Designing a minibinder for a YdhG-like protein

The starting design is a 63-residue minibinder that lays two helices and the loop after them against its target, a YdhG-like domain-containing protein from Lactobacillaceae. All structures and binding effects described here come from computation, with no experiment behind them.

Target sequence: MTVIDDYIQTAAPAKQPRLRQIQAAIKAELPDATEKLSYNMPTYWQGHNLIHFAAFKHHIGIYPTPSALVAFADAVADFPHSKGAMQIPDDRELPLDLIRRLARFRLAEEQGH

Starting binder sequence: METREELLRELIAIFESALRELGGDERKAREMFFFMFGGEIDVDEEILEEAIEIVLERRRRRR

Structure prediction before any mutation:
């Protein structure tokens, strides 16, 4: 039971399955990263904060840093987004492949790739 | 049905945690906060500034 598991259990029941899918997708790409809360948000950390996510009332936010959003700009453009966030409205299918790619990119970037 | 007040409460918790994690560095915490939430759905700059002001006022009172 990790702190991210605890976070998900306190989220609205309707959001919990989607949050668990996001957790599983990121964990698969970052098997050696630490699950923690940073900025009061689920975070994957491996020497640096790599990627965060958080549940809001009508969407889930993915926060992989601005550099990752730029690197995947074409795919990110399909979703509401800002300089530091991609937003997944509750009525949209989760872009799990994109989330996995963002997580992997962040690890490579911090390892100097 | 989410009220502005509910969103504000969440943003306050996020900024307070960021400020604490960044060693009280207000400039870095603000930069992070706006990079992450600037332009997010239903989040305007006014509510971000309000969350910041509330957190900073609370910290001044604890001194």
């Amino acid at each position: 039971m990790t702190v991210i598991d605890d976070y998900i259990q306190t989220a609205a029941p309707a959001k919990q399955p989607r949050l668990r899918q996001i957790q599983a997708a990121i964990k698969a790409e970052l098997p050696d990263a630490t699950e923690k809360l940073s900025y009061n948000m689920p975070t994957y950390w491996q020497g640096h904060n790599l990627i965060h996510f958080a549940a809001f009332k009508h969407h889930i936010g993915i926060y992989p840093t601005p550099s990752a959003l730029v690197a995947f700009a074409d795919a990110v453009a399909d979703f509401p987004h800002s300089k530091g966030a991609m937003q997944i409205p509750d009525d949209r299918e989760l872009p799990l492949d994109l989330i996995r790619r963002l997580a992997r990119f962040r690890l490579a970037e911090e390892q100097g790739h | 049905m989410e009220t502005r007040e509910e969103l504000l409460r969440e943003l306050i918790a996020i900024f307070e945690s960021a400020l604490r994690e960044l060693g009280g560095d207000e400039r870095k915490a603000r930069e992070m906060f706006f990079f992450m939430f600037g332009g997010e759905i239903d989040v305007d700059e006014e509510i971000l500034e309000e969350a910041i002001e509330i957190v900073l006022e609370r910290r001044r009172r604890r001194r």

The binder's first helix runs from the target's Lys57 and Phe56 to its Ser38, Tyr39 and Asn40. The second sets Met36 and Phe37 among the target's Tyr39, Met41, His52, Phe56 and Tyr63, and the following loop reaches the target's His59, Pro80, Ser82 and Gln87. Each mutant is made from the running best and compared with it.

Does Leu22Arg/Gly39Leu send predicted binding up, down or nowhere? Down. The binder's Leu22, in the first helix, only grazes the target's Tyr39, and its loop residue Gly39 grazes the target's His81 and Gln87. The mutant cannot be placed reliably, so its contacts offer no explanation, though the loop may need glycine's flexibility. The starting design remains the running best.

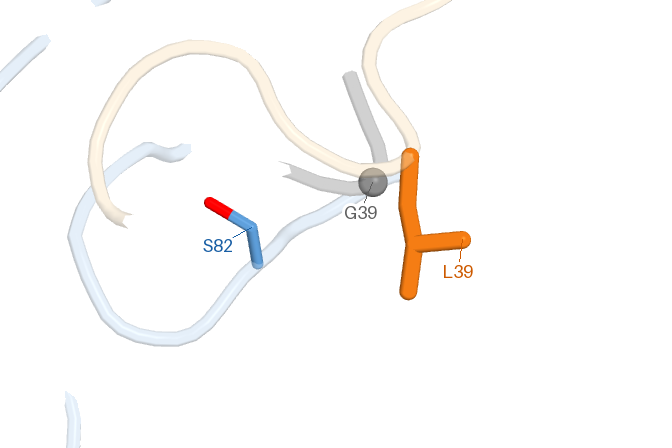
Gly39Leu near the target's Ser82, with the old side chain gray, the new one orange and target residues blue. Only one of the repeated predictions is pictured each time, with dashes for its possible hydrogen bonds; the description keeps to bonds found in a majority of the models.

True or false: Ala13Leu/Phe35Ile is predicted to cost the binder some binding. False; it gains, and both edits are carried forward. In the second helix, Ile35 rests on the target's Pro66, whereas Phe35 lies against its Lys83, and the backbone hydrogen bond to the target's Gly84 survives. A compact hydrophobic side chain plausibly suits the proline ring. Position 13, in the first helix, just brushes the target's Asn40 either way. The binder's Ser17 also gains a hydrogen bond to the backbone of the target's Tyr39, and its Phe37 reaches the target's Met41.

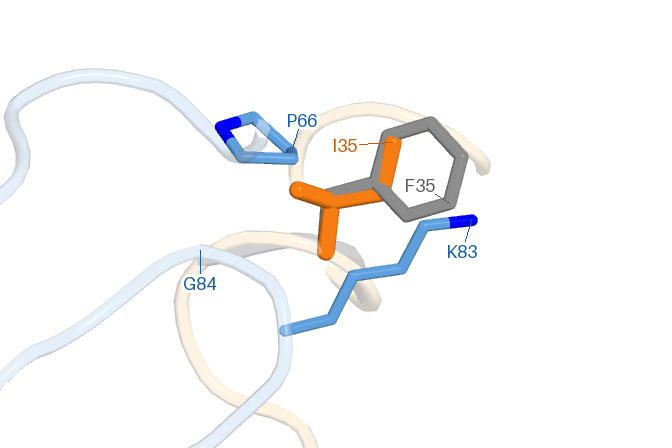
Phe35Ile with the target's Pro66, Lys83 and Gly84.

Is modelled binding lower or higher after Leu13Phe/Ile41Val? Much lower, so the mutant is dropped. Phe13 does settle against the target's Asn40, but in the loop, Val41 loses Ile41's packing on the target's Pro80 and Gln87 and its backbone hydrogen bond to Gln87. The binder's Ser17, Gly38 and Glu40 shed contacts too, suggesting that the disturbance spreads.

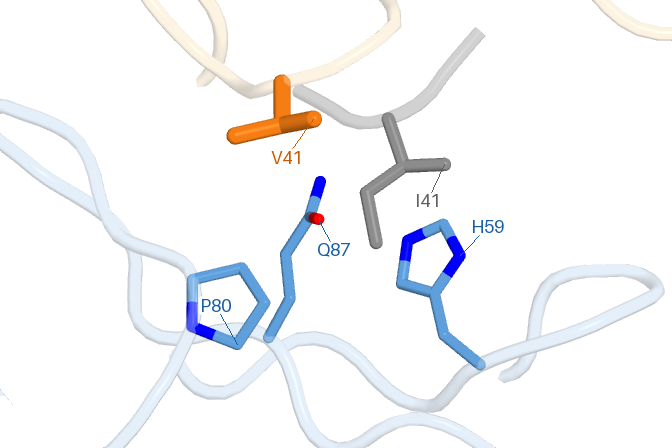
Ile41Val with the target's His59, Pro80 and Gln87.

What is the net predicted effect of Glu2Gln/Ile35Lys? A large loss in binding, and neither edit is kept. The binder's position 2 still lies against the target's Lys57, and position 35 retains its contacts with the target's Pro66 and Gly84. Only the packing of the binder's Glu40 on the target's His59 disappears, which hardly explains the drop. Charge might: the edits remove an acid beside the target's Lys57 and add a base near its Lys83.

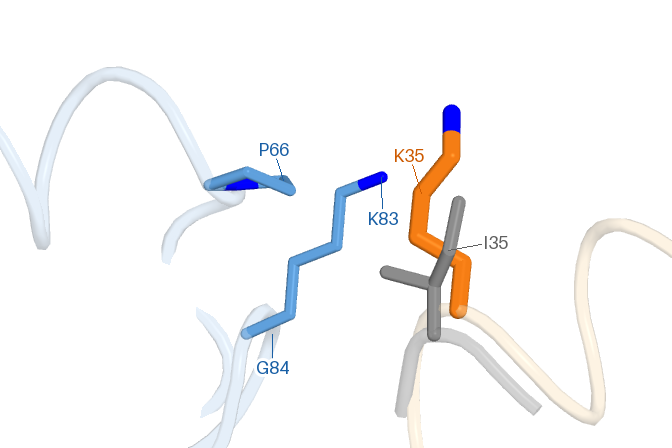
Ile35Lys with the target's Pro66, Lys83 and Gly84.

Up, down or flat: where does computed binding go with Glu21Tyr/Glu40Lys? Far down, and the running best stands. The binder's Glu21, in the first helix, hydrogen-bonds to the target's Ser38 and the backbone of its Tyr39, while the binder's Glu40 bonds to the target's His59 and Tyr63. The edits replace both acceptors with quite different groups, but no trustworthy arrangement emerges to show which change matters.

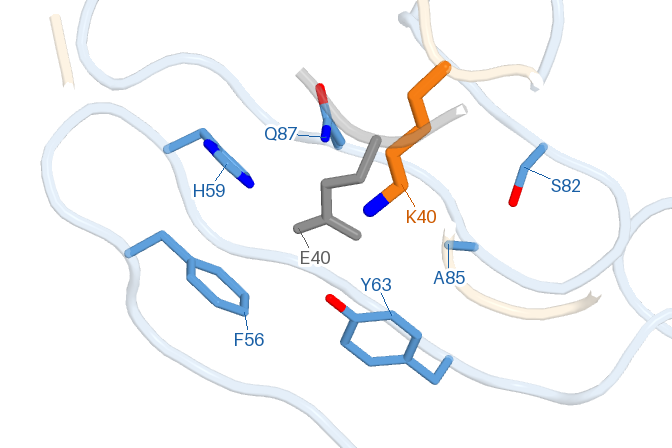
Glu40Lys with the target's His59, Tyr63 and Gln87.

True or false: Leu13His/Ile41Val would reduce predicted binding. True, and it is set aside. His13, like the leucine, scarcely meets the target's Asn40. Val41 holds the backbone hydrogen bond to the target's Gln87 this time, but again fails to pack on Pro80 and Gln87. Both valine mutants fare poorly, hinting that isoleucine's extra carbon is useful, although their different outcomes show that position 13 also has a say.

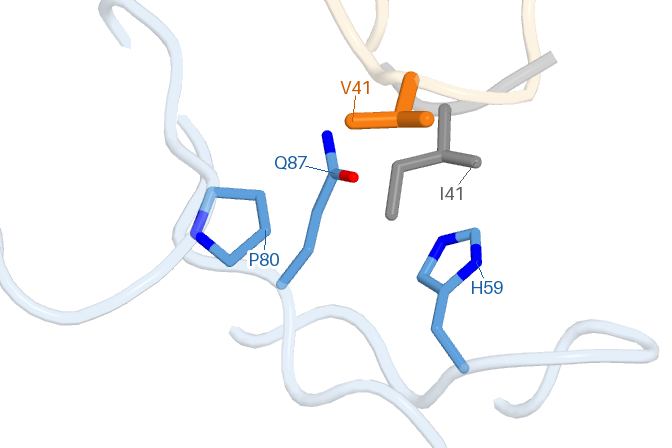
Ile41Val beside the target's His59, Pro80 and Gln87.

Does Ile14Met/Met36Gln leave expected binding lower or higher? Lower, so neither edit stays. The binder's Met36 nestles among the target's Tyr39, Met41, His52 and Tyr63, whereas Gln36 keeps only Tyr63. A polar amide is probably a poor match for this largely aromatic pocket. In the first helix, Met14 extends toward the target's Met41 and Phe56 but, like Ile14 in the running best, makes only glancing contact.

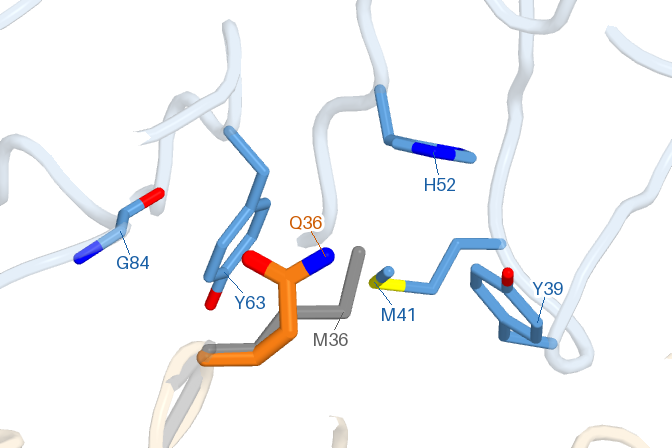
Met36Gln with the target's Tyr39, Met41, His52 and Tyr63.

What does Leu13Thr/Gly39Ala do to modelled binding overall? It brings a net loss and is discarded. Both new residues fit closer, Thr13 to the target's Asn40 and Ala39 to its Ser82. Yet the binder's Leu7 leaves the target's Phe56, and the hydrogen bonds from the binder's Ser17 to the target's Tyr39 and from its Gly38 to the target's Ser82 break. Even a methyl group at position 39 may shift the loop.

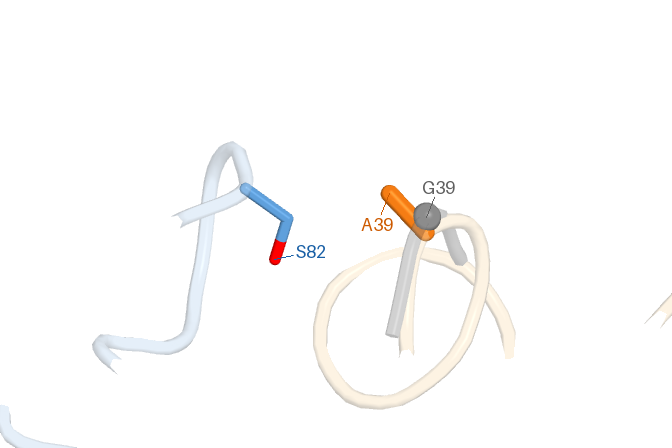
Gly39Ala with the target's Ser82.

Is predicted binding up, down or flat with Met36His/Ile41Glu? Down, leaving the running best unchanged. His36 stays against the target's Tyr39 and Tyr63 but misses its Met41 and His52, perhaps because a rigid ring cannot follow methionine's path. Glu41 makes no lasting contact, giving up isoleucine's hold on the target's Pro80 and Gln87. Either loss could be responsible.

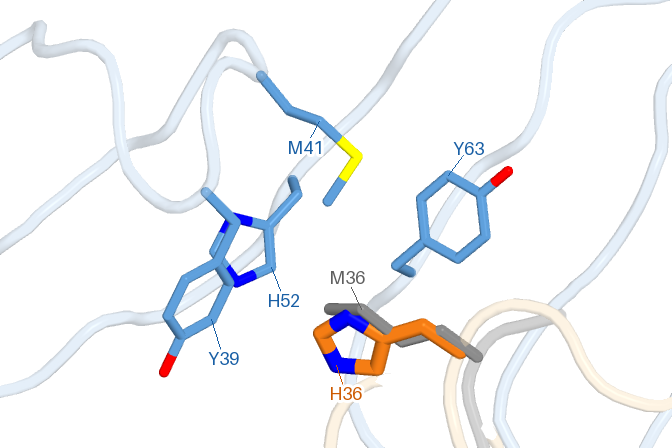
Met36His with the target's Tyr39, Met41, His52 and Tyr63.

True or false: Ala18Met/Glu40Phe is expected to weaken binding. False; predicted binding improves, and this becomes the running best. Phe40 abandons glutamate's hydrogen bonds to the target's His59 and Tyr63 and spreads across its Pro80, His81, Ser82, Ala85 and Gln87. Met18, in the first helix, meets the target's Tyr39 as alanine does, but with a longer side chain, and the binder's Ile14 settles on the target's Phe56. The added nonpolar packing seems to outweigh lost contacts, including those of the binder's Met36 with the target's His52 and its Ile41 with the target's Pro80.

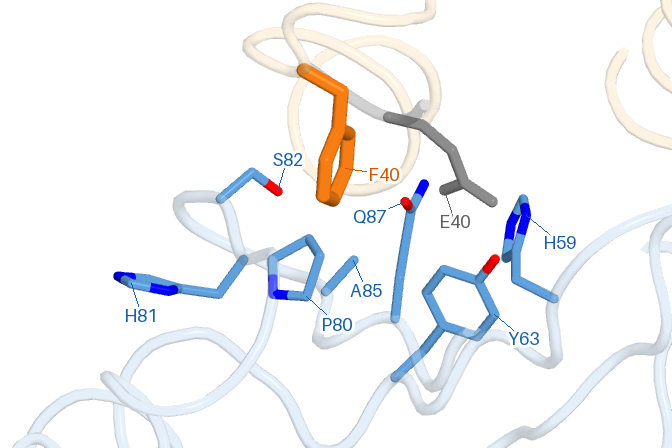
Glu40Phe with the target's His59, Tyr63, Pro80, His81, Ser82, Ala85 and Gln87.

Is computed binding lower or higher after Phe37Pro/Phe40Leu? Lower, and both phenylalanines stay. Pro37 still touches the target's Met41 but loses the aromatic packing on its Phe56 and Tyr63, and proline may also distort the end of the second helix. Leu40 packs only on the target's Pro80, adding a backbone hydrogen bond to its Gln87. Renewed contacts from the binder's Met36 and Ile41 apparently cannot compensate.

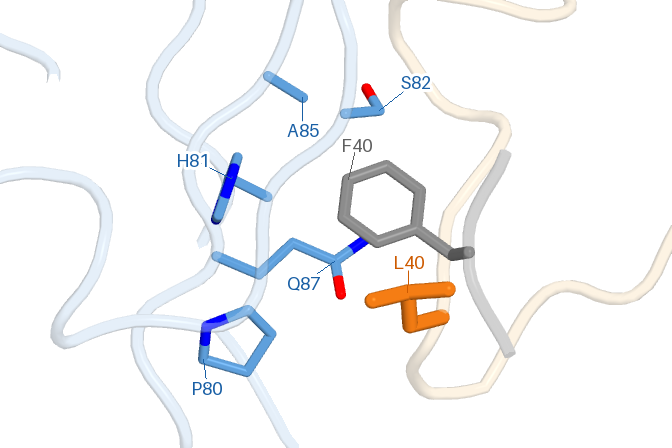
Phe40Leu with the target's Pro80, His81, Ser82, Ala85 and Gln87.

What is the net effect on predicted binding of Ile35Pro/Phe37Asn? A heavy loss, so the pair is dropped. No dependable model of the complex results, leaving only chemistry as a guide. Proline could bend the second helix where the binder's backbone bonds to the target's Gly84, and asparagine is a small, polar substitute for a ring lying on the target's Met41, Phe56 and Tyr63.

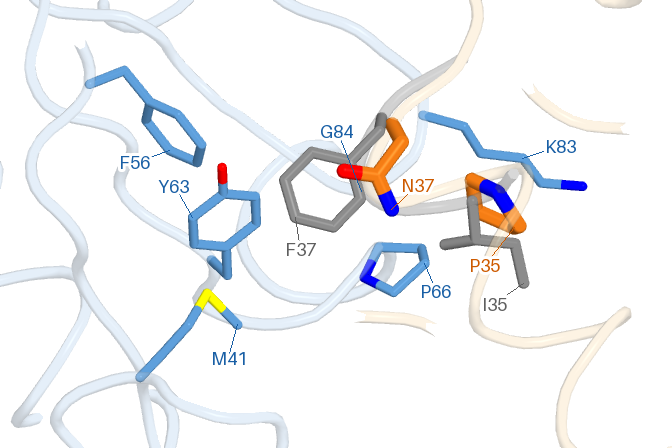
Ile35Pro/Phe37Asn with the target's Met41, Phe56, Tyr63, Pro66 and Gly84.

Up, down or flat: how does Glu6Arg/Leu22Lys affect modelled binding? Flat, and the running best is retained. Both sites lie at the margin of the first helix's contact surface. At this stage neither Glu6 nor Arg6 engages the target consistently, and Lys22 skims the target's Tyr39 just as leucine does. This tolerance casts suspicion on Gly39Leu in the first mutant, though its partner there is Arg22.

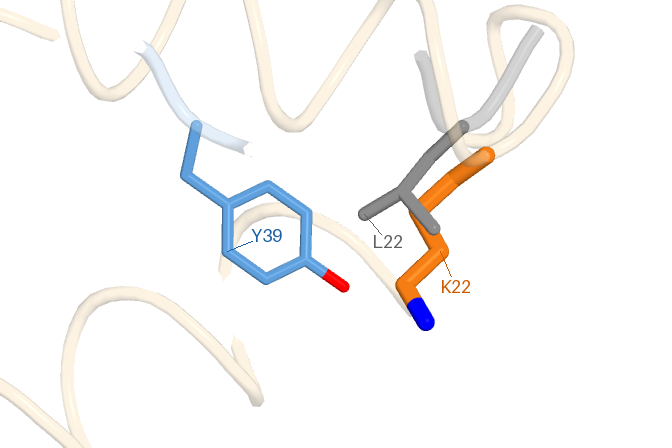
Leu22Lys with the target's Tyr39.

True or false: Thr3Asp/Phe34Tyr costs some predicted binding. False; there is a gain, and both edits join the running best. At the start of the first helix, Thr3 hardly reaches the target's Lys57, but Asp3 packs against it, forms a salt bridge with it and hydrogen-bonds to the target's His58. The binder's Glu2 meanwhile lets go of that lysine. Position 34, in the second helix, has no stable target contact before or after, so the new charge pairing is the likelier cause.

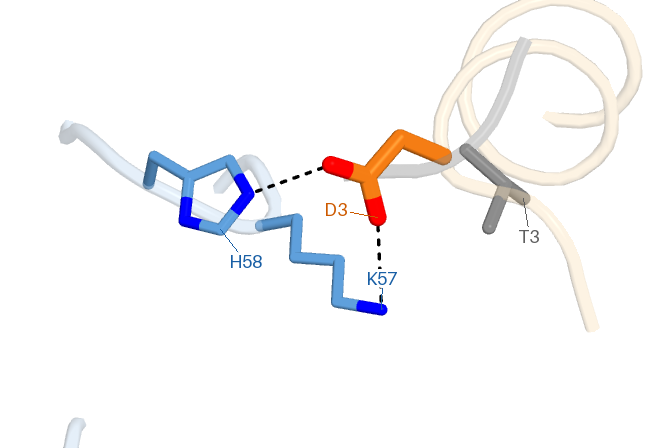
Thr3Asp with the target's Lys57 and His58.

Does Asp3Glu/Glu21Ala make expected binding lower or higher? Lower, so it is not adopted. Glu3 keeps the charge and the hydrogen bond to the target's His58, yet loses the salt bridge to its Lys57, perhaps because the longer side chain overshoots. Ala21 still touches the target's Tyr39 but cannot make glutamate's hydrogen bonds to that residue's backbone and to the target's Ser38.

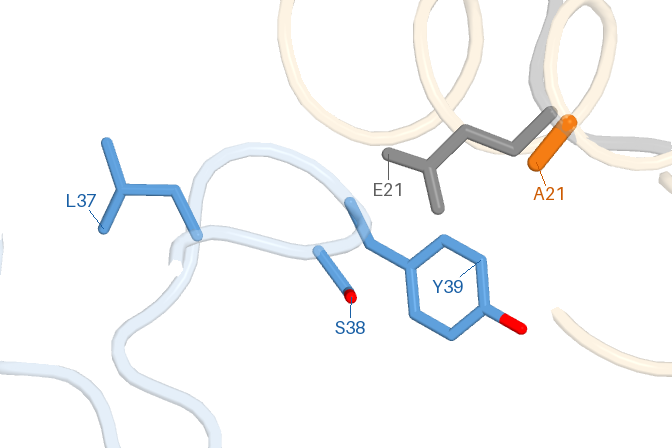
Glu21Ala with the target's Leu37, Ser38 and Tyr39.

What is the overall computed effect of Asp3Ser/Met36Gln? A large loss in binding, and the running best holds. The short, uncharged Ser3 has no persistent contact with the target. Gln36 again keeps the target's Tyr63 while losing its Tyr39 and Met41. The binder's Glu2 returns to the target's Lys57, and new backbone hydrogen bonds reach the target's Ser82, but these seem poor replacements for a salt bridge and a filled pocket.

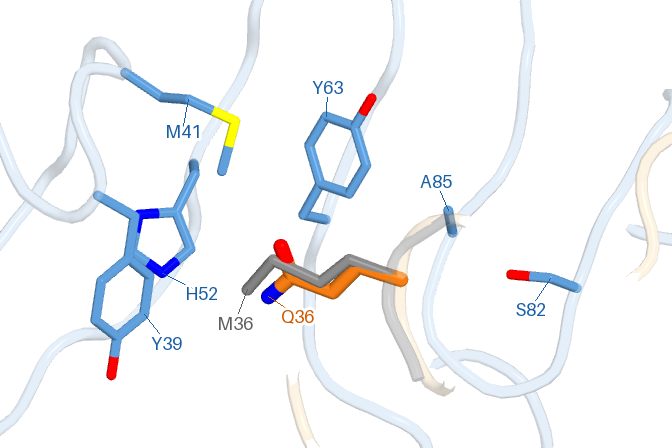
Met36Gln with the target's Tyr39, Met41, Tyr63 and Ser82.

Does predicted binding go up, down or stay flat with Leu13Ile/Phe40Val? It stays about flat, and the edits are not carried forward. Ile13 packs more closely than leucine on the target's Asn40. Val40 loses the target's Ala85 but keeps its His81, Ser82 and Gln87. Unless the edits offset each other, the binder needs no ring at position 40, which points toward Phe37Pro as the trouble in the earlier Phe37Pro/Phe40Leu mutant.

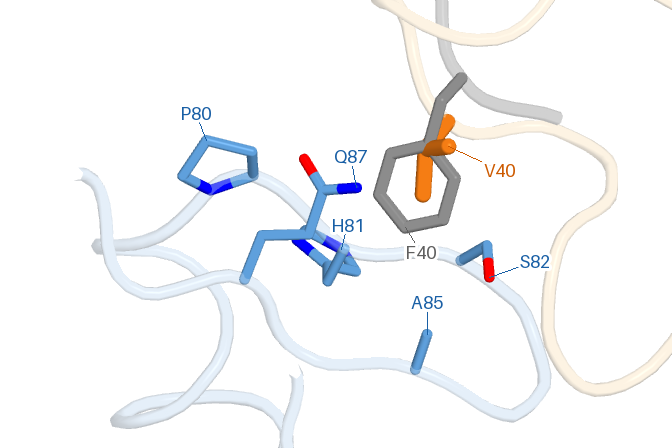
Phe40Val with the target's Pro80, His81, Ser82, Ala85 and Gln87.

True or false: Glu10Gln/Val43Ile would lower modelled binding. False; it rises, and both edits are kept. In the first helix, Gln10 preserves glutamate's packing on the target's Phe56 and adds a hydrogen bond to the backbone of its Ala55. An amide can donate to a backbone carbonyl, which a charged carboxylate cannot. In the loop, Ile43 comes just within reach of the target's Gln87, where valine has no regular contact, and the binder's Asp42 gains a hydrogen bond to Gln87. Either end may contribute.

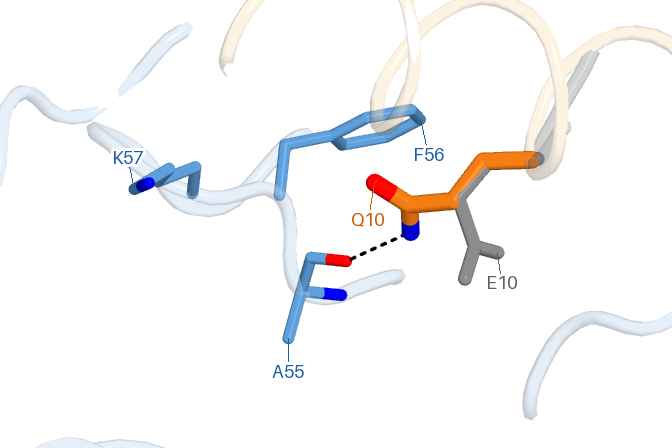
Glu10Gln with the target's Ala55, Phe56 and Lys57.

This last mutant is the best overall, with a confidently modelled interface and predicted binding far better than the start's. It carries Thr3Asp/Glu10Gln/Ala13Leu/Ala18Met/Phe34Tyr/Phe35Ile/Glu40Phe/Val43Ile.

Final binder sequence: MEDREELLRQLILIFESMLRELGGDERKAREMFYIMFGGFIDIDEEILEEAIEIVLERRRRRR

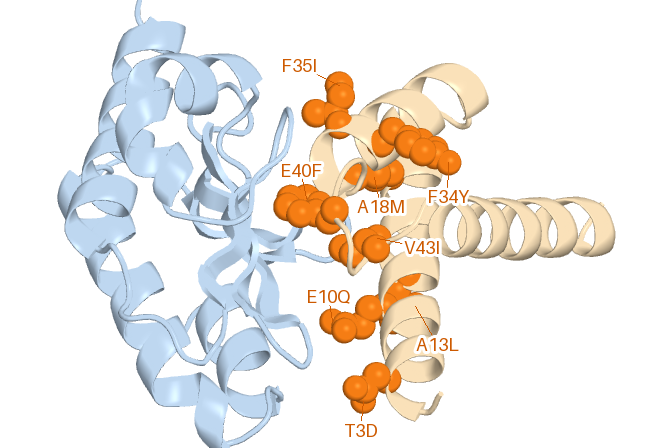
The whole final complex, with the target pale blue, the binder pale orange and side chains that differ from the start as orange spheres.

What, then, does this target want? Since edits come in pairs, preferences at single positions are inferences. The predictions favor a hydrophobic center, with the binder's Met36 and Phe37, flanked by Leu7, Ile14 and Met18, covering the target's Tyr39, Met41, Phe56 and Tyr63. They favor isoleucine at binder position 35 against the target's Pro66, and a nonpolar residue such as phenylalanine or valine at 40 along the target's stretch from Pro80 to Gln87.

Around that center, they favor well-placed polar partners on the binder: Asp3 for the target's Lys57 and His58, Gln10 for the backbone of its Ala55, Ser17 and Glu21 for its Ser38 to Asn40, and Asp42 for its Gln87. They argue against polar replacements for the binder's Met36, proline at 35 or 37, lysine at 35 or 40, a side chain at Gly39, and valine or glutamate in place of Ile41.